# Designing a minibinder against a clostridial adenylyltransferase

The target was a probable nicotinate-nucleotide adenylyltransferase from Clostridia.

Target sequence: MRLGIYGGTFSPPHSGHVNAARSFAEAMRLDKLLIIPTFIPPHKEFREEASCEERLEMCRLAFRDIPVAEVSDIEIKRGGKSYTYETLEELSKSGDDLYFLIGTDMLLSFDRWKNPERILDLCTLCYVRRESDRELNGEIAAKISEYREKYGREPQKIDHTVTEISSSEIRRLLTNDSDCASVLPSEVLGYIKKRGLYK

Starting minibinder: GKRKVIVIIIGSDKRYSLEMTEEQLEELMKLFEKIPEESEEGYIIYIIVRDEDDNLIEEQPKGGEPSSDFLPDENIKKLIEFLEKVKNQ

Computed backbone of the complex, before any changes:
């Protein structure tokens, strides 16, 4: 089975996340796509993020129209710090063909992750670009070449450019009671308002 | 001249794209020197410096695999404060 993996904080998940996930699933012909919200301890100083359970629910709402998408609490259940190679090792036990989606910021830093060679052995690394990444084209290209030379693996580009949208900017807009309908799935915005999230 | 400087703080969803004088860049690099080469706190700070012709001069990462439970320490807070100051000048 072709199994996609898309991790993130998702506080909140937004149309940029959904569009990236849809393009990823289509481009890699995924049979299943796991949406994996990260664990956040409830007493961290960054009180702007929603709880783990709220982020799981918002993800279920946000990704509901992608038929192959399923929200997984694998990292939330583990608690504490999760390294990507550990999550991939656990998921690889199924014998599925794994595809792992990251953004360009993560791509630029990938060689500093824990066990990057192991990650590349376990999956096909995929990346999606943002509009703002134009100024980083040289650095992105150099890193892709470096990963090919060093690891014998080339990350796969998802042929889709994500409109610049940031969860932190969305949270700021919601705090100021500004309109976010154009960047949030309607069910996510409804949940945010019902729960009083992000004020 | 001025330098084009991109700073990405991976783990906090912050990206800065700024023009800096040589004096500002020197201060940035002094602040950056105080940040550990490796971090268990789940952040990466990535600095890219270019000349006026967009040629790469310097590219320096510090830290370890990003985590959403990252909490800035005092050195990272000072770095962010400096970047915000430059941004708002």

All structures here were modeled, and every verdict on binding is a prediction from those models, not a measurement.

## Trial 1: E65→D, L71→Y, P72→K

The binder's E65 lay against the target's Y83 and W113 and hydrogen-bonded to T84 and K114. L71 touched the target's E45, while P72 had no steady partner.

Computed binding went down, so the starting design remained the parent sequence. The pose shifted, and D65 kept only Y83. Aspartate was probably too short for glutamate's hydrogen bonds.

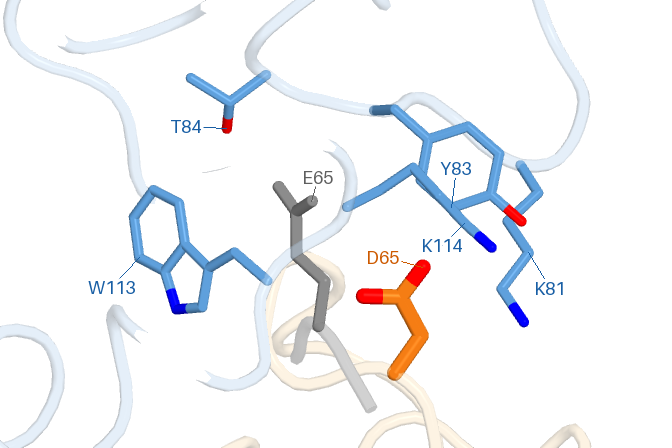
E65→D near the target's Y83, T84, W113 and K114, with the old side chain gray, the new one orange and the target blue. In every panel, a dashed line is a polar contact in that particular model; some don't hold up in repeat predictions, and the text doesn't count them.

## Trial 2: I6→V, E65→Y, F70→Y

Alongside E65, this trial changed I6, a strand residue resting on the target's E135 and L136, and F70, which grazed the target's F46.

The predicted effect was negative. V6 lost E135 and Y70 had no steady contact. Y65 reached the target's R112 and K114 but gave up glutamate's hydrogen bonds, again suggesting that they mattered.

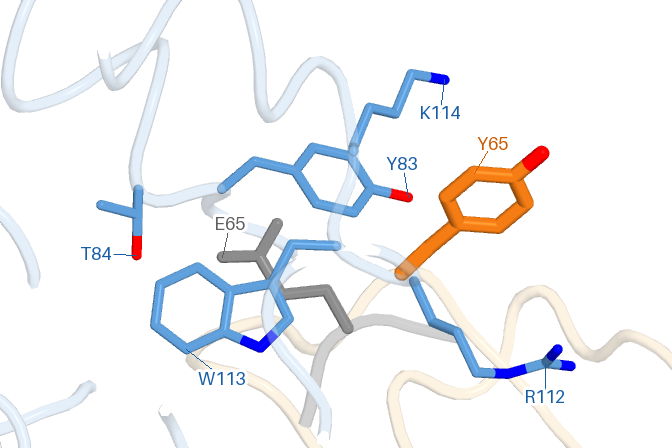
E65→Y beside the target's T84, R112 and K114.

## Trial 3: E40→W, S68→I, F70→W

All three sat in binder loops. E40 hydrogen-bonded to the target's K81 and Y83, S68 nestled against its T9 and hydrogen-bonded to T38, and F70 was peripheral.

These mutations were predicted to destabilize the complex severely, and no reliable pose emerged. Losing serine's small, polar side chain may have contributed, as may two bulky tryptophans.

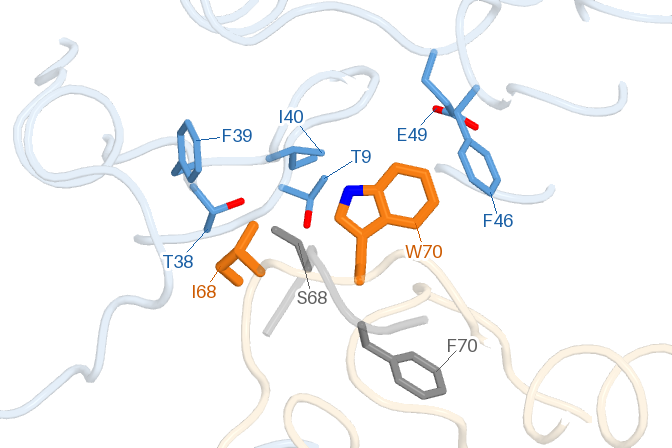
S68→I and F70→W with the target's T9, T38 and F46.

## Trial 4: I10→V, R15→L, I48→V

On the binder's strands, I10 touched the target's D105 and M106, and I48 its E139. R15 formed salt bridges with the target's D105 and D133.

The variant came out behind in the prediction. V10 kept both neighbors, V48 only brushed E139, and L15 settled on the target's L136. Removing a positive charge from between two aspartates was the likeliest cost.

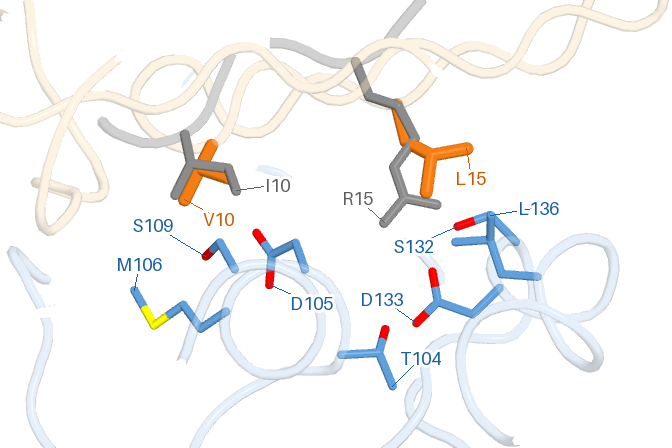
R15→L and I10→V among the target's D105, M106, D133 and L136.

## Trial 5: E41→F, S68→K

The binder's E41 only skimmed the target's K81, whereas S68 was tucked against its T9 and T38.

Computed binding fell sharply, leaving no trustworthy pose. Both larger replacements for S68 had now accompanied this result, hinting at a cramped site.

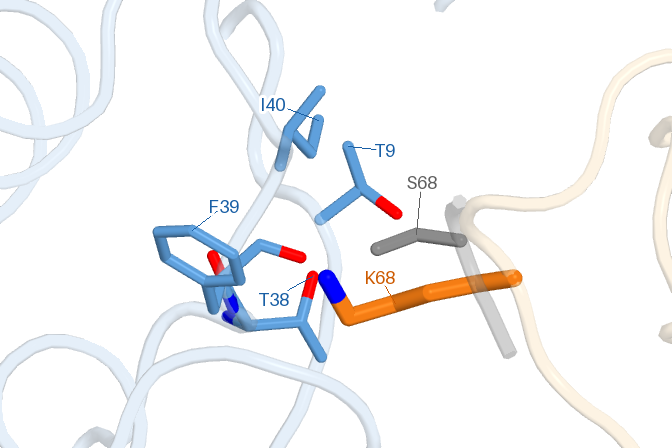
S68→K overlaid on the parent's pose, near the target's T9 and T38.

## Trial 6: I6→L, R50→Q

Both binder residues faced one target helix. I6 touched E135 and L136, while R50 bonded to the E135 backbone and paired with E139.

The pair was predicted to be very harmful, and the binder could not be placed with confidence. Glutamine cannot form a salt bridge, and leucine suits strands less well than isoleucine, so either could have been responsible.

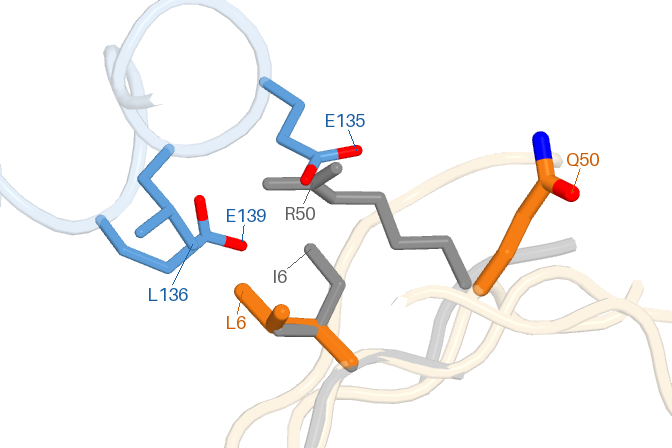
I6→L and R50→Q overlaid on the parent's pose, with the target's E135, L136 and E139.

## Trial 7: I10→A, S12→V

The binder's I10 pressed on the target's D105 and M106. S12, in the following loop, had no lasting contact.

Computed binding went up, and this became the parent sequence. A10 kept only M106, and V12 found no partner. Alanine may have eased crowding beside the charged D105, but the contacts alone did not explain the gain.

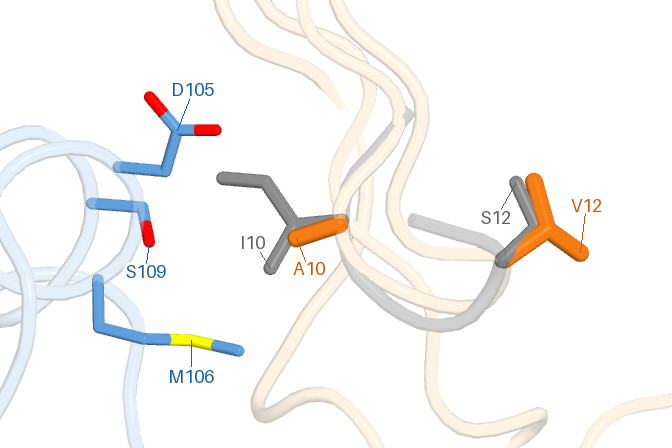
I10→A and S12→V near the target's D105 and M106.

## Trial 8: Y46→R, P61→V, D69→Y

The binder's strand residues Y46 and P61 rested on the target's L108 and R112, respectively. The loop residue D69 touched only the target's P41.

These mutations were predicted to stabilize the complex, and all were carried forward. Y69 spread across the target's F39, P41, G80 and K81. R46 added hydrogen bonds to the L108 backbone and S109, despite the target's positive K143 nearby, and V61 kept R112. Both the broad ring and the new bonds plausibly helped.

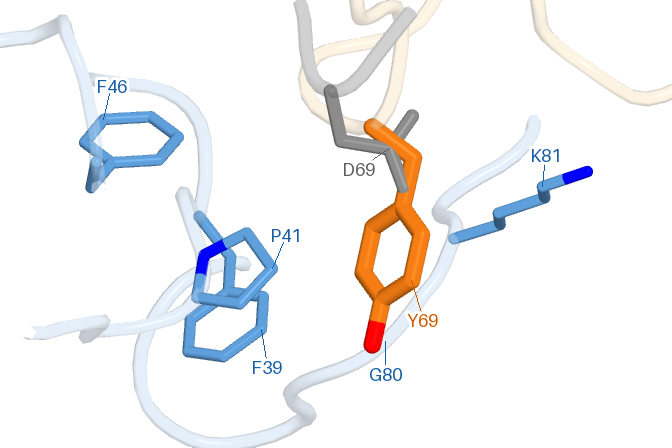
D69→Y with the target's F39, P41, G80 and K81.

## Trial 9: E41→R, K62→R, P72→M

The binder's E41 and K62 lightly brushed the target's K81 and R112, respectively, and P72 had no steady partner.

The changes were predicted to be harmless but no improvement, so the parent sequence stayed. R41 made no steady contact and R62 remained marginal. M72 reached the target's F46 as L71 lost it, perhaps an even trade.

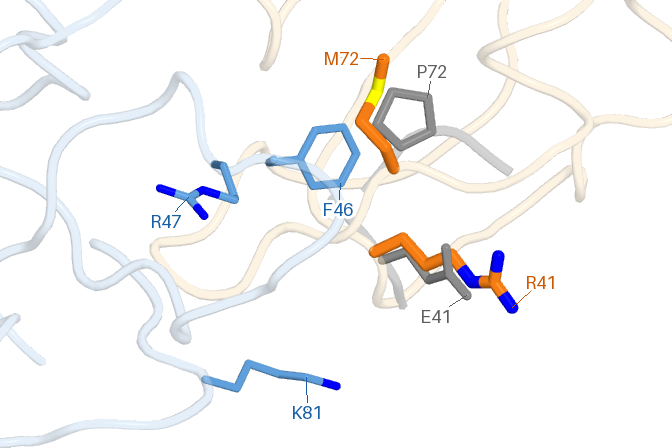
P72→M and E41→R near the target's F46 and K81.

## Trial 10: V61→T, Y69→D, L71→E

The binder's V61 leaned on the target's R112, Y69 covered the patch around its P41, and L71 now touched its F46.

This combination came out behind in the prediction. T61 held R112, but E71 lost F46. D69 kept only P41 from the patch, adding a backbone bond to the target's K44. Short acids were probably poor substitutes for nonpolar surface.

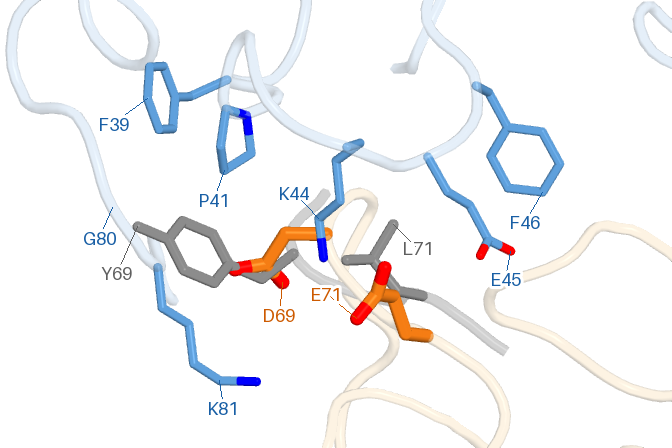
Y69→D and L71→E with the target's F39, P41, K44 and F46.

## Trial 11: G11→V, G63→D

Both glycines were in binder loops. G11 had no steady contact, while the G63 backbone hydrogen-bonded to the target's R112.

The predicted effect was strongly negative, with no dependable pose. Glycine allows backbone angles that other residues resist, so either loop may have needed it.

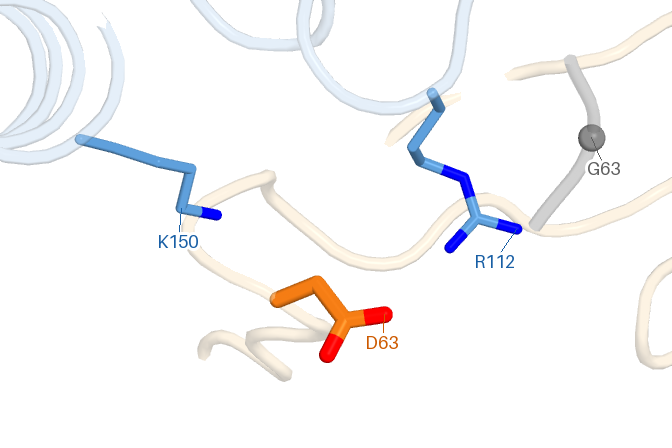
G63→D overlaid on the parent's pose, near the target's R112.

## Trial 12: F32→Y, E40→K, L71→Q

The binder's helical F32 made no steady target contact. The E40 backbone bonded to the target's K81, and L71 lay on its F46.

The set was predicted to be helpful and became the parent sequence. Y32 and K40 had no steady partners, while Q71 moved onto the target's H43. Elsewhere, the binder's S68 gained a hydrogen bond to T9, and D13 one to the S167 backbone. Better seating of the binder may explain the gain.

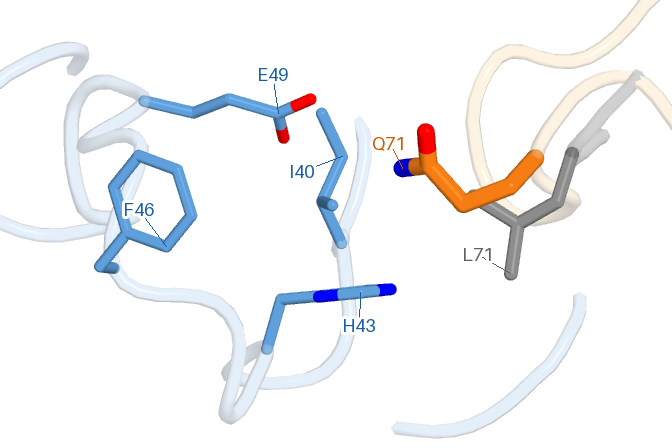
L71→Q beside the target's H43 and F46.

## Trial 13: I6→P, Q71→V

The binder's I6 still rested on the target's E135 and L136, and Q71 on its H43.

Computed binding dropped steeply. P6 kept both contacts, but V71 left H43 and merely grazed the target's E45. Proline lacks a backbone NH and may also have weakened the binder's sheet.

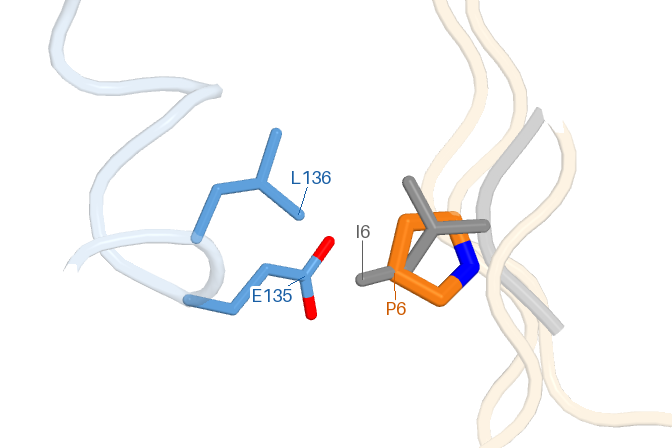
I6→P next to the target's E135 and L136.

## Trial 14: D13→T, S17→A, V61→K

The binder's D13 hydrogen-bonded to the target's S167 and S168, S17 did so to E135, and V61 touched R112.

The variant came out far behind in the prediction, without a credible pose. Alanine removed a bonding hydroxyl, threonine removed a charge, and lysine could have repelled R112. Their effects could not be separated.

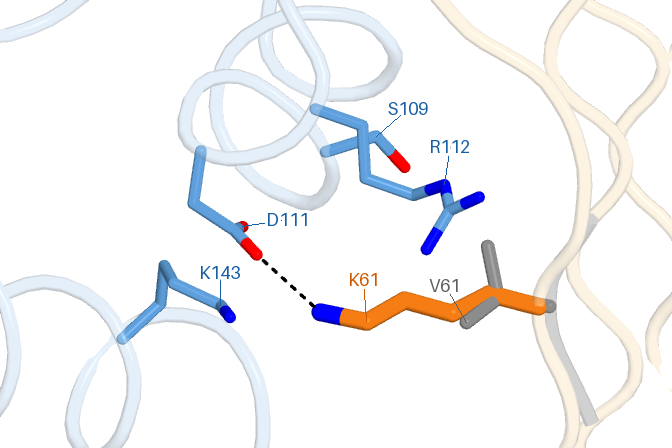
V61→K near the target's R112 and K143.

## Trial 15: K4→V, Y69→A, K87→M

The binder's K4 had no steady partner, and K87 only brushed the target's E169. Y69 spanned the target's F39, P41, G80 and K81.

The mutations were predicted to destabilize the complex. V4 and M87 made no steady contacts, A69 scarcely reached the patch, and D13 and S68 lost hydrogen bonds. As in trial 10, the missing ring was the probable cause.

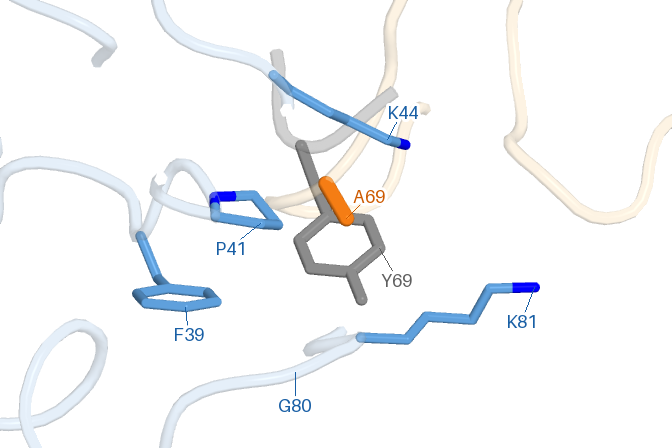
Y69→A with the target's F39, P41, G80 and K81.

## Trial 16: I6→E, A10→V, I44→M

On the binder's sheet, I6 met the target's E135 and L136, A10 its M106, and I44 its S109.

The predicted effect was large and negative. V10 regained D105 and M44 kept S109, but E6 lost its packing and sat near the like-charged E135. Repulsion probably contributed, and R15, R46 and R50 all lost hydrogen bonds.

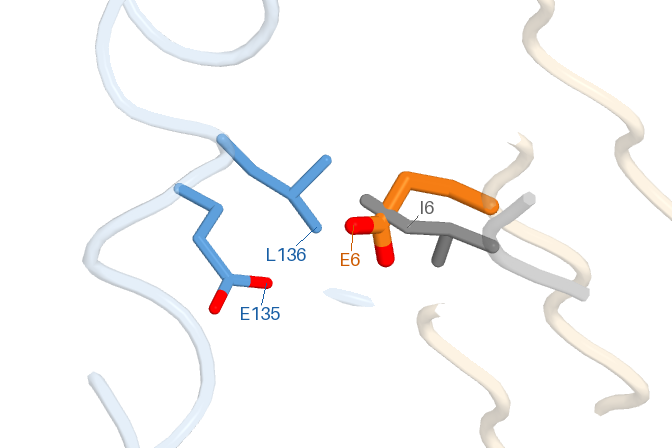
I6→E beside the target's E135 and L136.

## Trial 17: D13→L, I44→W, P66→K

The binder's D13 bonded to the target's S167 and S168, I44 touched its S109, and P66 fitted against its M106 and W113.

Together these were predicted to be very harmful. W44 added the target's L108, but L13 and K66 lost all steady contact. One extra contact apparently could not offset losing both a polar and a nonpolar anchor.

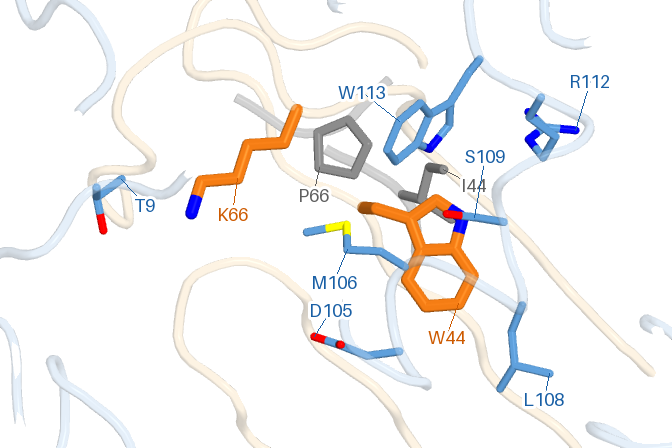
I44→W and P66→K with the target's M106, L108, S109 and W113.

## What the target wants

The best design came from trial 12 and was predicted to bind far better than the start, with a confidently modeled interface. It carried I10→A, S12→V, F32→Y, E40→K, Y46→R, P61→V, D69→Y and L71→Q.

Final sequence: GKRKVIVIIAGVDKRYSLEMTEEQLEELMKLYEKIPEESKEGYIIRIIVRDEDDNLIEEQVKGGEPSSYFQPDENIKKLIEFLEKVKNQ

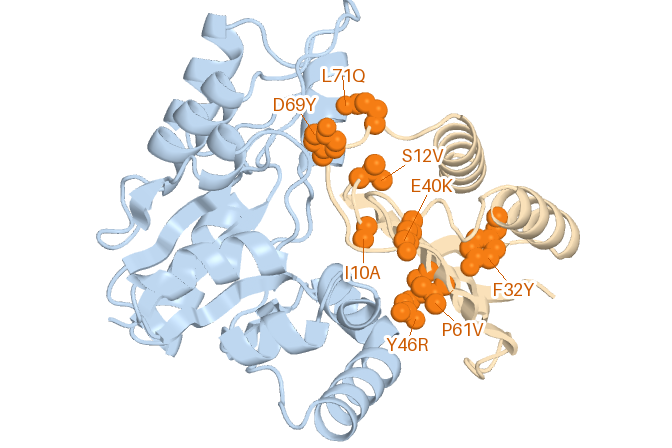
The final complex, with the target pale blue, the binder pale orange and the mutated side chains as orange spheres.

Every trial changed several residues, so single-position preferences remain inferences. On the binder's sheet, the predictions favor arginines at 15 and 50 to meet the target's acidic D105, D133 and E139, and another at 46 to bond with L108 and S109. They favor isoleucine at 6 and 44, alanine at 10, valine at 61, and hydrogen bonding from D13 and S17.

In the binder's long loop, they favor glutamate at 65 to reach the target's T84 and K114, proline at 66 against M106 and W113, and a small serine at 68 beside T9 and T38. An aromatic ring at 69 suits the patch around the target's P41, with glutamine at 71 beside H43.

The predictions argue against enlarging S68, shrinking Y69, replacing the loop glycines G11 and G63 together, or placing like charges beside the target's E135 or R112.